Designing an antibody Fv against a Campylobacter XRE family transcriptional regulator

Target sequence: MEMIEFEEVLKKTELTKRDFSGLTGVAYQTIINWGSTNKIPPWVSSWLQNYIKSKSYERVKNEVLDIEGIKGD

Starting Fv, numbered sequentially along each chain: VH: QVQLQQWGAGLLKPSETLSLTCGVYGEFYSDVYWSWVRQPPGKRLEWIGEIFSTGVTLYHPSLKSRVTISLDMSKNQFSLNLTSVTAADTAVYFCARSFIGLRPGFSPWGQGTLVTVSS VL: DIQMTQSPSFVSASVGDRVTITCRASQGVGKRVAWYQQKPGKAPKLVIYAASNLESGVPSRFSGSGSGTEFTLTISSLQPEDFATYYCQHDYDDISFGQGTKLEIK

Co-folded model of the target and the binder:
């Protein structure tokens, strides 16, 4: 994963590098250093894919609950 | 509904350590930043640093060598220590909360503590 | 680091006036901008988040707009309780505040 791709995925998920640092526990400076080395650990791509899936699932689940709440009376 | 209350000593001598504590009342969310912001008299707000519920900290680069922010989950409190204070550290200090993601902004804020460093 | 520059630094206006305050970021920050109202001796109060969303409990005469590097806060009909200093703030990777705009009511 290239740094520009990482930044694009972060924007898509509405996360900053600061947010990613908070969620994953990776130090902010370490994330910044990925830009200098252009070596992003392989787990980062997987983490982001799972985060995207989790957010998509929550959106669909909430839409279903809204429908069920109306029908559930 | 979260309320923040802060406390600590407001009068210090140069070289002392500033120590403030912020109590979190109400829901203690896990996906938030617990932050300290200061405002020197008549000047703009300056972000000091933050701690996330995972224990990850981030500090303003100009203060990083003197700042420690800590989180006590058992007491729902977070704290600020700023070592080796000088007159330049005279300010009103606020604790504040912000959420992760696309919701920039600090809300709520603590009531503020005026810290004066006298010579 | 990304700097936030506000203009104007001071506004003198009458009750009922429309007031617009601008904030410029030195680099793009998307919509990651908040606006605060601060009265003397008080903590700042969040007015607008994510550039254009009105915070709960804030009067609808307040509105925000912008994206990227230019942002505005507008008060459509100024009230006496609106005199304060207003700050913009971003949190795009770092966190900084504008220098403030003092709004005086005549």
């Amino acid at each position: 994963m290239e740094m520009i791709e990482f930044e694009e995925v972060l924007k898509k998920t509405e996360l900053t590098k600061r947010d990613f640092s908070g969620l994953t526990g990776v130090a902010y400076q370490t994330i910044i250093n990925w830009g200098s080395t252009n070596k992003i650990p392989p787990w980062v791509s997987s983490w982001l894919q799972n985060y995207i899936k989790s957010k998509s699932y929550e959106r669909v689940k909430n839409e279903v609950l809204d429908i069920e709440g109306i029908k559930g009376d | 509904q979260v309320q923040l209350q802060q406390w600590g000593a407001g009068l210090l001598k140069p070289s002392e350590t500033l120590s403030l504590t912020c109590g979190v009342y109400g829901e203690f969310y896990s996906d938030v930043y617990w932050s300290w912001v200061r405002q020197p008299p008549g000047k703009r707000l300056e972000w000091i640093g933050e701690i996330f519920s995972t224990g990850v900290t981030l500090y303003h680069p100009s203060l990083k060598s003197r700042v420690t922010i800590s989180l006590d989950m058992s007491k729902n409190q977070f704290s600020l220590n700023l070592t080796s204070v000088t007159a330049a550290d005279t300010a009103v200090y606020f604790c504040a909360r912000s959420f992760i993601g696309l919701r920039p902004g600090f809300s709520p804020w603590g009531q503020g503590t005026l810290v004066t460093v006298s010579s | 680091d990304i700097q936030m520059t506000q203009s104007p630094s001071f506004v003198s206006a009458s009750v009922g006036d429309r007031v617009t305050i601008t904030c410029r970021a030195s680099q793009g920050v998307g919509k990651r901008v908040a606006w605060y109202q601060q009265k003397p001796g008080k903590a700042p109060k969040l007015v607008i988040y994510a550039a254009s969303n009105l915070e709960s409990g804030v009067p609808s005469r307040f509105s925000g707009s912008g994206s990227g590097t230019e942002f505005t806060l507008t008060i459509s009909s100024l009230q006496p309780e609106d005199f304060a200093t207003y700050y913009c703030q971003h949190d795009y990777d770092d966190i900084s505040f504008g220098q403030g705009t003092k709004l005086e009511i005549k």

All structures and outcomes here were computed from models of the binding interface, not measured.

1. Heavy-chain I100V and L102P, both in CDR-H3, were predicted to be advantageous. Valine still rested against target D19 and L23, and proline against target E14. Light-chain Y92 and D93 gained contacts, while heavy-chain T54 lost a hydrogen bond. Proline may have stiffened the loop, though neither change can be credited alone. This design became the template.

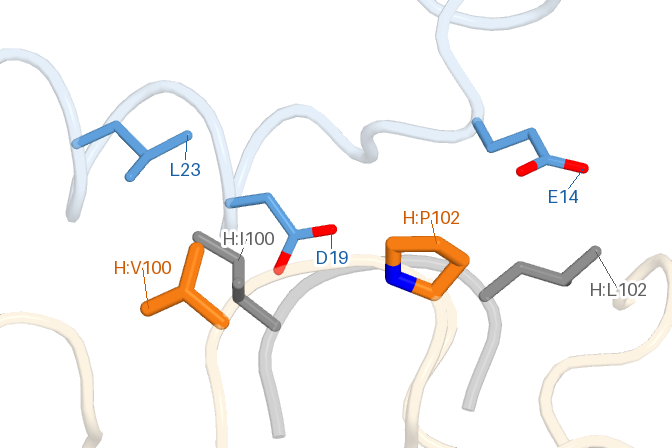
Heavy-chain I100V and L102P beside target E14, D19 and L23, with old side chains gray, new ones orange and target residues blue. Each close-up shows one of several predicted models, with close polar atoms joined by dashes; a bond that most other predictions lack is treated as absent in the text.

2. Heavy-chain Y33N with T54L was predicted to be tolerated. The short CDR-H1 asparagine gave up tyrosine's hydrogen bonds to target R18 and D19, while the CDR-H2 leucine settled against target G25. The gain may have offset the loss. The template was unchanged.

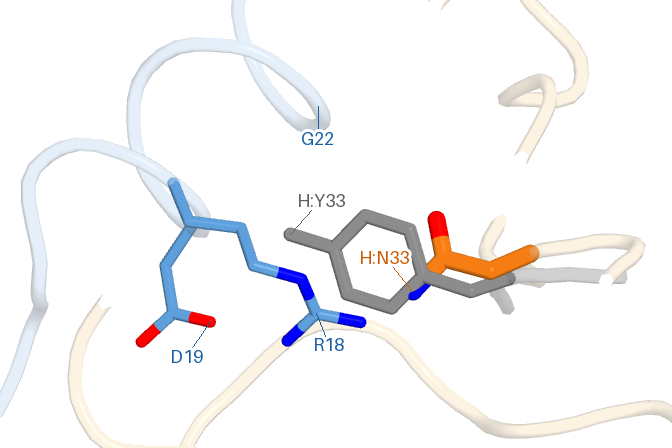
Heavy-chain Y33N with target R18, D19 and G22.

3. Light-chain D93W, in CDR-L3, was predicted to be damaging and was dropped. Aspartate had hydrogen-bonded to the backbone of target K17 and R18. Tryptophan probably fitted that polar spot poorly, but the model gave no reliable placement to inspect.

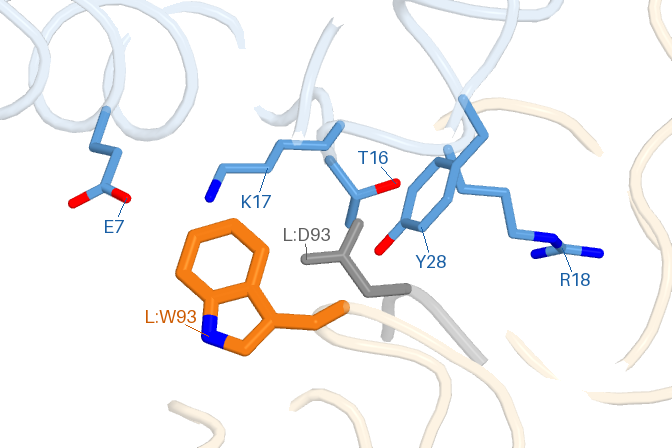
Light-chain D93W with target E7, T16, K17, R18 and Y28.

4. Pairing heavy-chain T54H with light-chain D93V was also predicted to be damaging, so the template stayed. Histidine, like threonine, only grazed the target. Valine, whose side chain cannot hydrogen-bond, lost the links to the target's K17 and R18 backbone, the likelier cost.

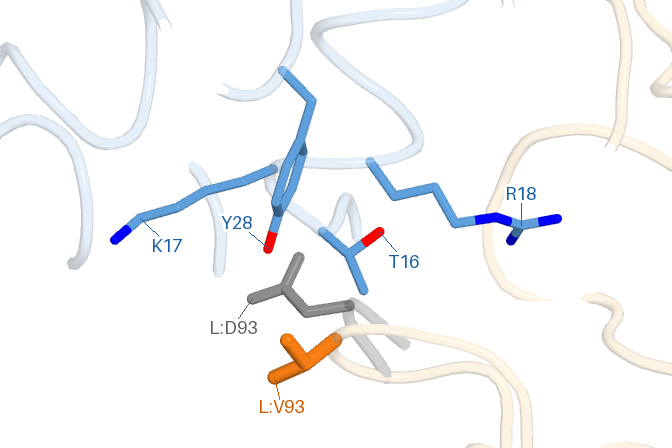
Light-chain D93V with target T16, K17, R18 and Y28.

5. Heavy-chain T54I and G101T were predicted to be damaging and were discarded. Isoleucine gained contact with target G25, but threonine lost glycine's backbone hydrogen bond to target D19, and neighboring P102 left target E14. CDR-H3 may need glycine's flexibility to approach so closely.

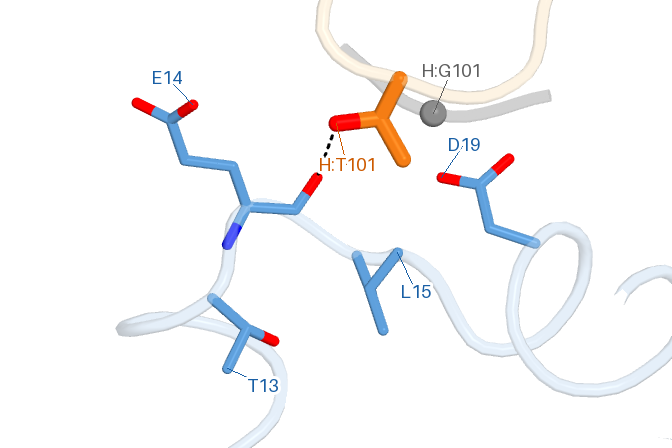
Heavy-chain G101T with target T13, E14, L15 and D19.

6. Light-chain D93N with D94S was predicted to be advantageous, giving a new template. Asparagine kept both hydrogen bonds to the target's K17 and R18 backbone, and position 94 had no consistent contact before or after. Shedding two negative charges near an acidic target may have helped, but the contacts did not explain the gain.

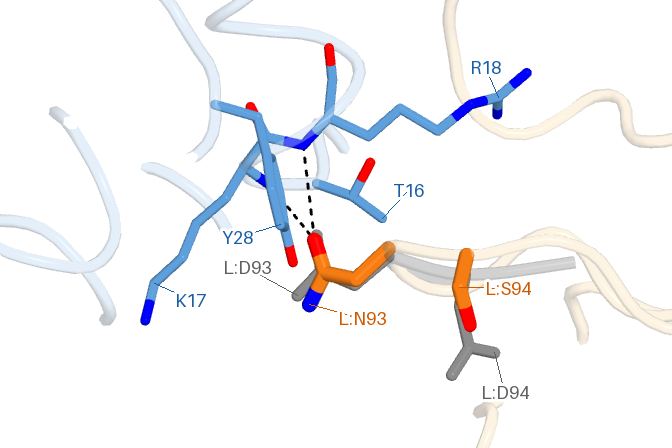
Light-chain D93N and D94S with target T16, K17, R18 and Y28.

7. Heavy-chain D31E and light-chain G30E were predicted to be tolerated. The longer CDR-H1 glutamate lay against target L23, which aspartate had only brushed, and the CDR-L1 glutamate just reached target K11. With no clear benefit, neither was carried forward.

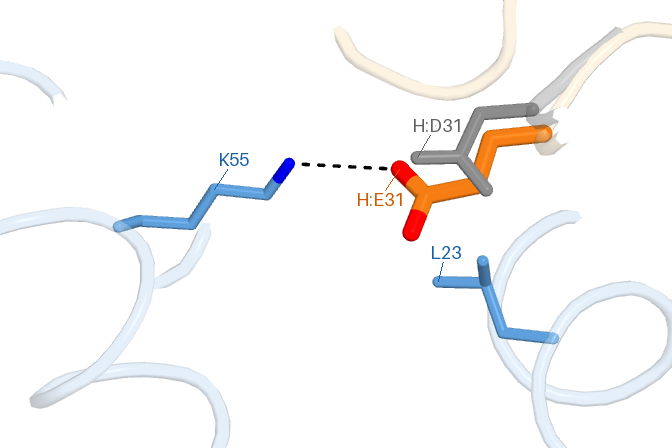
Heavy-chain D31E with target L23 and K55.

8. On its own, heavy-chain S98G was predicted to be advantageous and joined the template. The CDR-H3 serine had hardly met target R18, and glycine made no lasting contact, though heavy-chain T54 now packed against target G25. The benefit was probably indirect, perhaps through extra room or loop freedom.

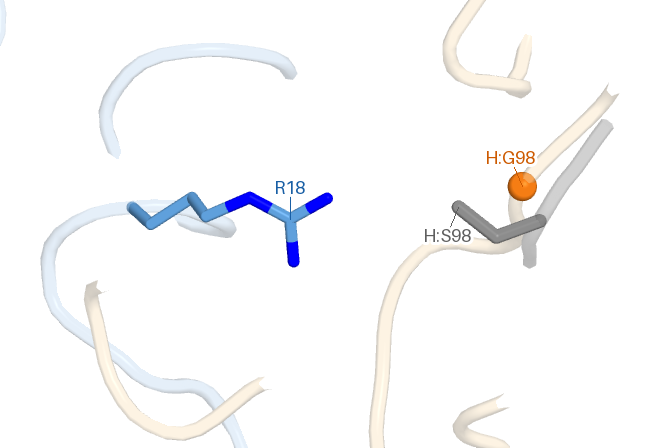
Heavy-chain S98G with target R18.

9. Heavy-chain F52K with L58W, both in CDR-H2, was predicted to be severely damaging and was set aside. Phenylalanine had covered target G22 and L23, and leucine had met target R18 and Y28. No dependable binding arrangement emerged. Charge on a nonpolar patch or tryptophan's bulk could have been responsible.

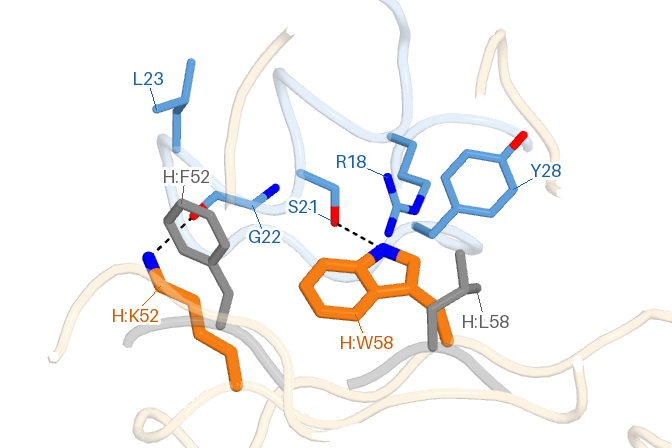
Heavy-chain L58W and F52K with target R18, S21, G22, L23 and Y28.

10. Heavy-chain L58I and G101L were predicted to be highly damaging too, leaving the template as it was. The model could not place this design with confidence. Swapping leucine for isoleucine is usually mild, so suspicion fell on replacing the glycine bonded to target D19, as in design 5.

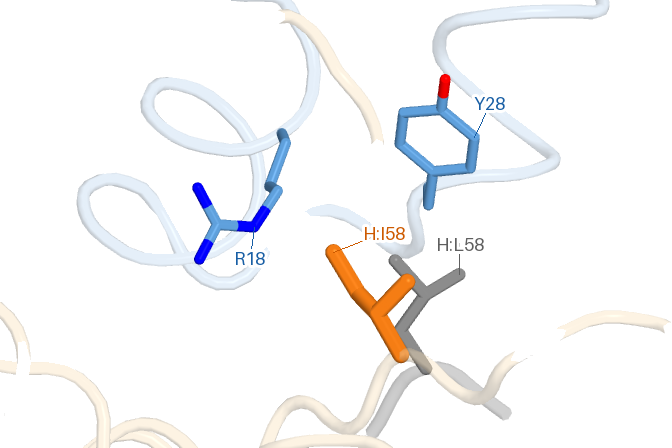
Heavy-chain L58I with target R18 and Y28.

11. Light-chain R32I plus N93P was predicted to be severely damaging and was not kept. The CDR-L1 arginine had formed a salt bridge with target D19, bonded to the E14 backbone and leaned on T16. Asparagine had held the target's K17 and R18 backbone. Neither nonpolar replacement maintained contact, so two likely anchors went at once.

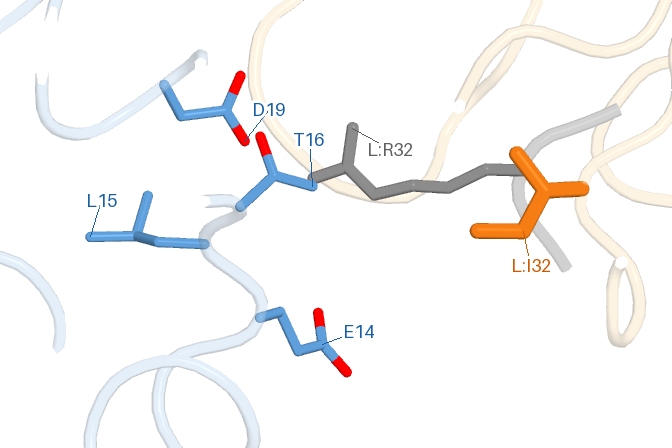
Light-chain R32I with target E14, L15, T16 and D19.

12. Heavy-chain F52N and T54Q were predicted to be damaging, and the template stood. Asparagine lost phenylalanine's packing against target G22 and L23. Glutamine lost threonine's contact with target G25 and its bond to the G22 backbone, present again in this template. Heavy-chain Y33 also let go of target D19. This patch seemed to favor nonpolar cover.

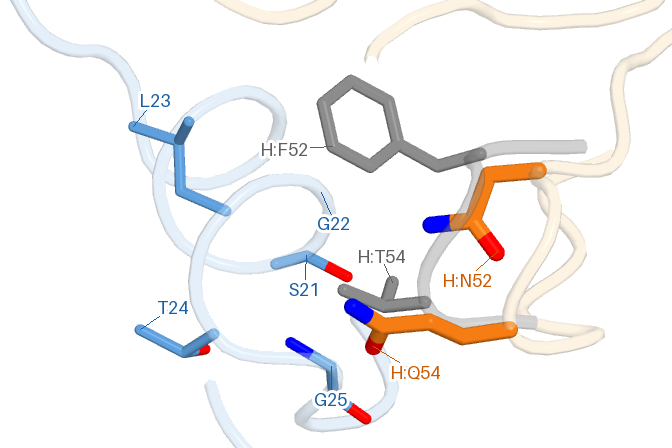
Heavy-chain T54Q and F52N with target S21, G22, L23, T24 and G25.

13. Combining heavy-chain F99Y with light-chain Y92K was predicted to be damaging, and both were dropped. CDR-H3 position 99 only skimmed target D19 with either ring. In CDR-L3, lysine lost most of tyrosine's contact with target T16, plausibly outweighing a new hydrogen bond from light-chain N93 to target Y28.

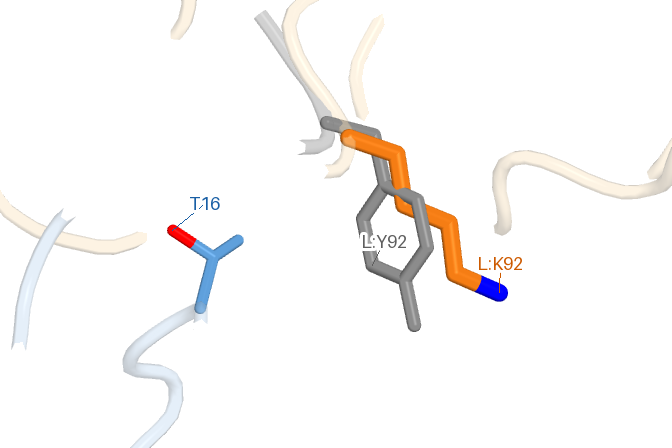
Light-chain Y92K with target T16.

14. Heavy-chain D31E with L58N was predicted to be advantageous and became the template. Glutamate packed against target L23 and, unlike in design 7, formed a salt bridge with target K55. Asparagine largely withdrew from target R18 and Y28. Heavy-chain F52 gained contact with that arginine, and Y33 traded its earlier hydrogen bonds for one to its side chain. Either the salt bridge or this rearrangement could explain the gain.

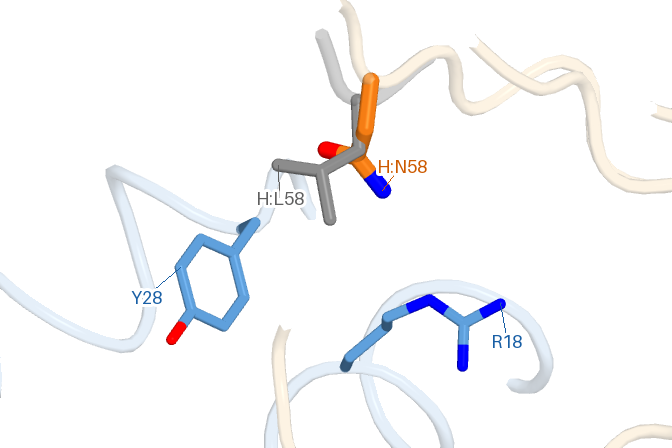
Heavy-chain L58N with target R18 and Y28.

15. Heavy-chain E50Y and light-chain N93S were predicted to be strongly damaging and were discarded. In CDR-H2, tyrosine touched target R18 but could not replace glutamate's salt bridge. Serine kept a hydrogen bond to that residue but lost target T16 and K17. Heavy-chain Y33 and F52 also lost their new R18 contacts, suggesting a disrupted network around the arginine.

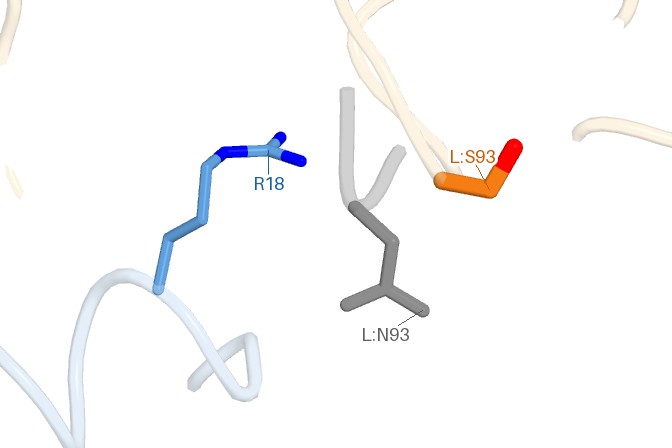
Light-chain N93S with target R18, the old binder laid onto the new pose.

16. Light-chain R32Q with V33L was predicted to be severely damaging, so the template remained. Glutamine only brushed target T16, losing the D19 salt bridge and the E14 backbone bond, and the antibody shifted on the target. Position 33 had no consistent contact either way. As in design 11, losing the arginine was a likely cause.

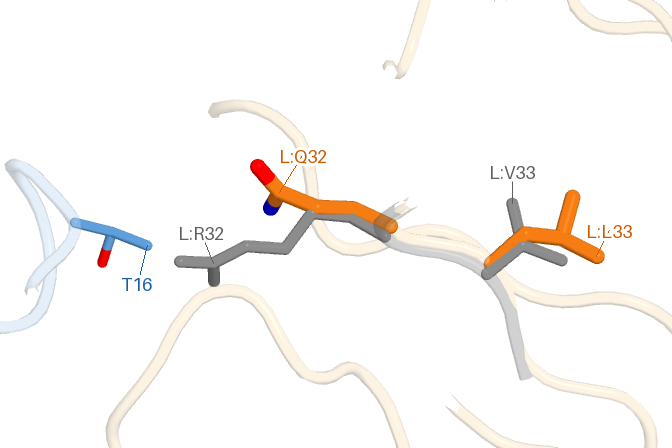
Light-chain R32Q and V33L with target T16, the old binder laid onto the new pose.

Design 14 was the best overall, predicted to be far better than the start, with a moderately confident interface. It carried heavy-chain D31E, L58N, S98G, I100V and L102P, and light-chain D93N and D94S.

Its sequence: VH: QVQLQQWGAGLLKPSETLSLTCGVYGEFYSEVYWSWVRQPPGKRLEWIGEIFSTGVTNYHPSLKSRVTISLDMSKNQFSLNLTSVTAADTAVYFCARGFVGPRPGFSPWGQGTLVTVSS VL: DIQMTQSPSFVSASVGDRVTITCRASQGVGKRVAWYQQKPGKAPKLVIYAASNLESGVPSRFSGSGSGTEFTLTISSLQPEDFATYYCQHDYNSISFGQGTKLEIK

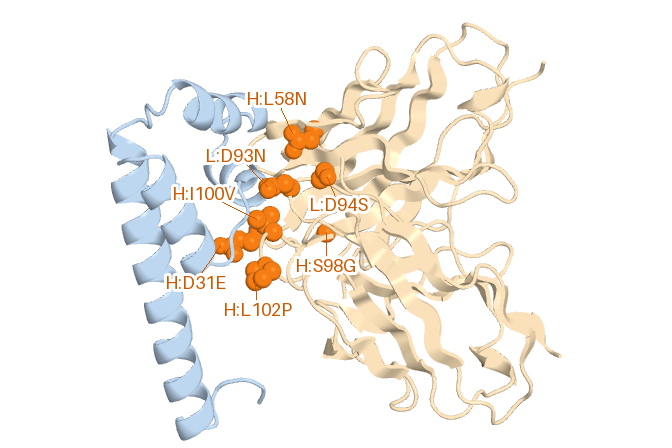
The whole final complex, with the target pale blue, the binder pale orange and side chains that differ from the start as orange spheres.

The predictions favored a binder built around the target's helical R18 and D19. Target R18 was best met by an acid at heavy-chain 50, flanked by heavy-chain Y33 and F52 and light-chain I95. Target D19 was best met by arginine at light-chain 32 and the backbone of glycine at heavy-chain 101. The target's K17 and R18 backbone suited a compact hydrogen-bonding side chain at light-chain 93, asparagine or aspartate.

Around that core, the models favored nonpolar cover for target G22 and L23 from heavy-chain F52 and V100, tyrosine at light-chain 92 against target T16, and glutamate at heavy-chain 31 reaching target K55. Glycine was preferred at heavy-chain 98, while heavy-chain 33 and 58 could accept asparagine.

The predictions argued against removing either central salt bridge, enlarging heavy-chain G101, making heavy-chain 52 polar, or putting a hydrophobic residue at light-chain 93. Most of these lessons came from paired changes, so the role of each position remains an inference.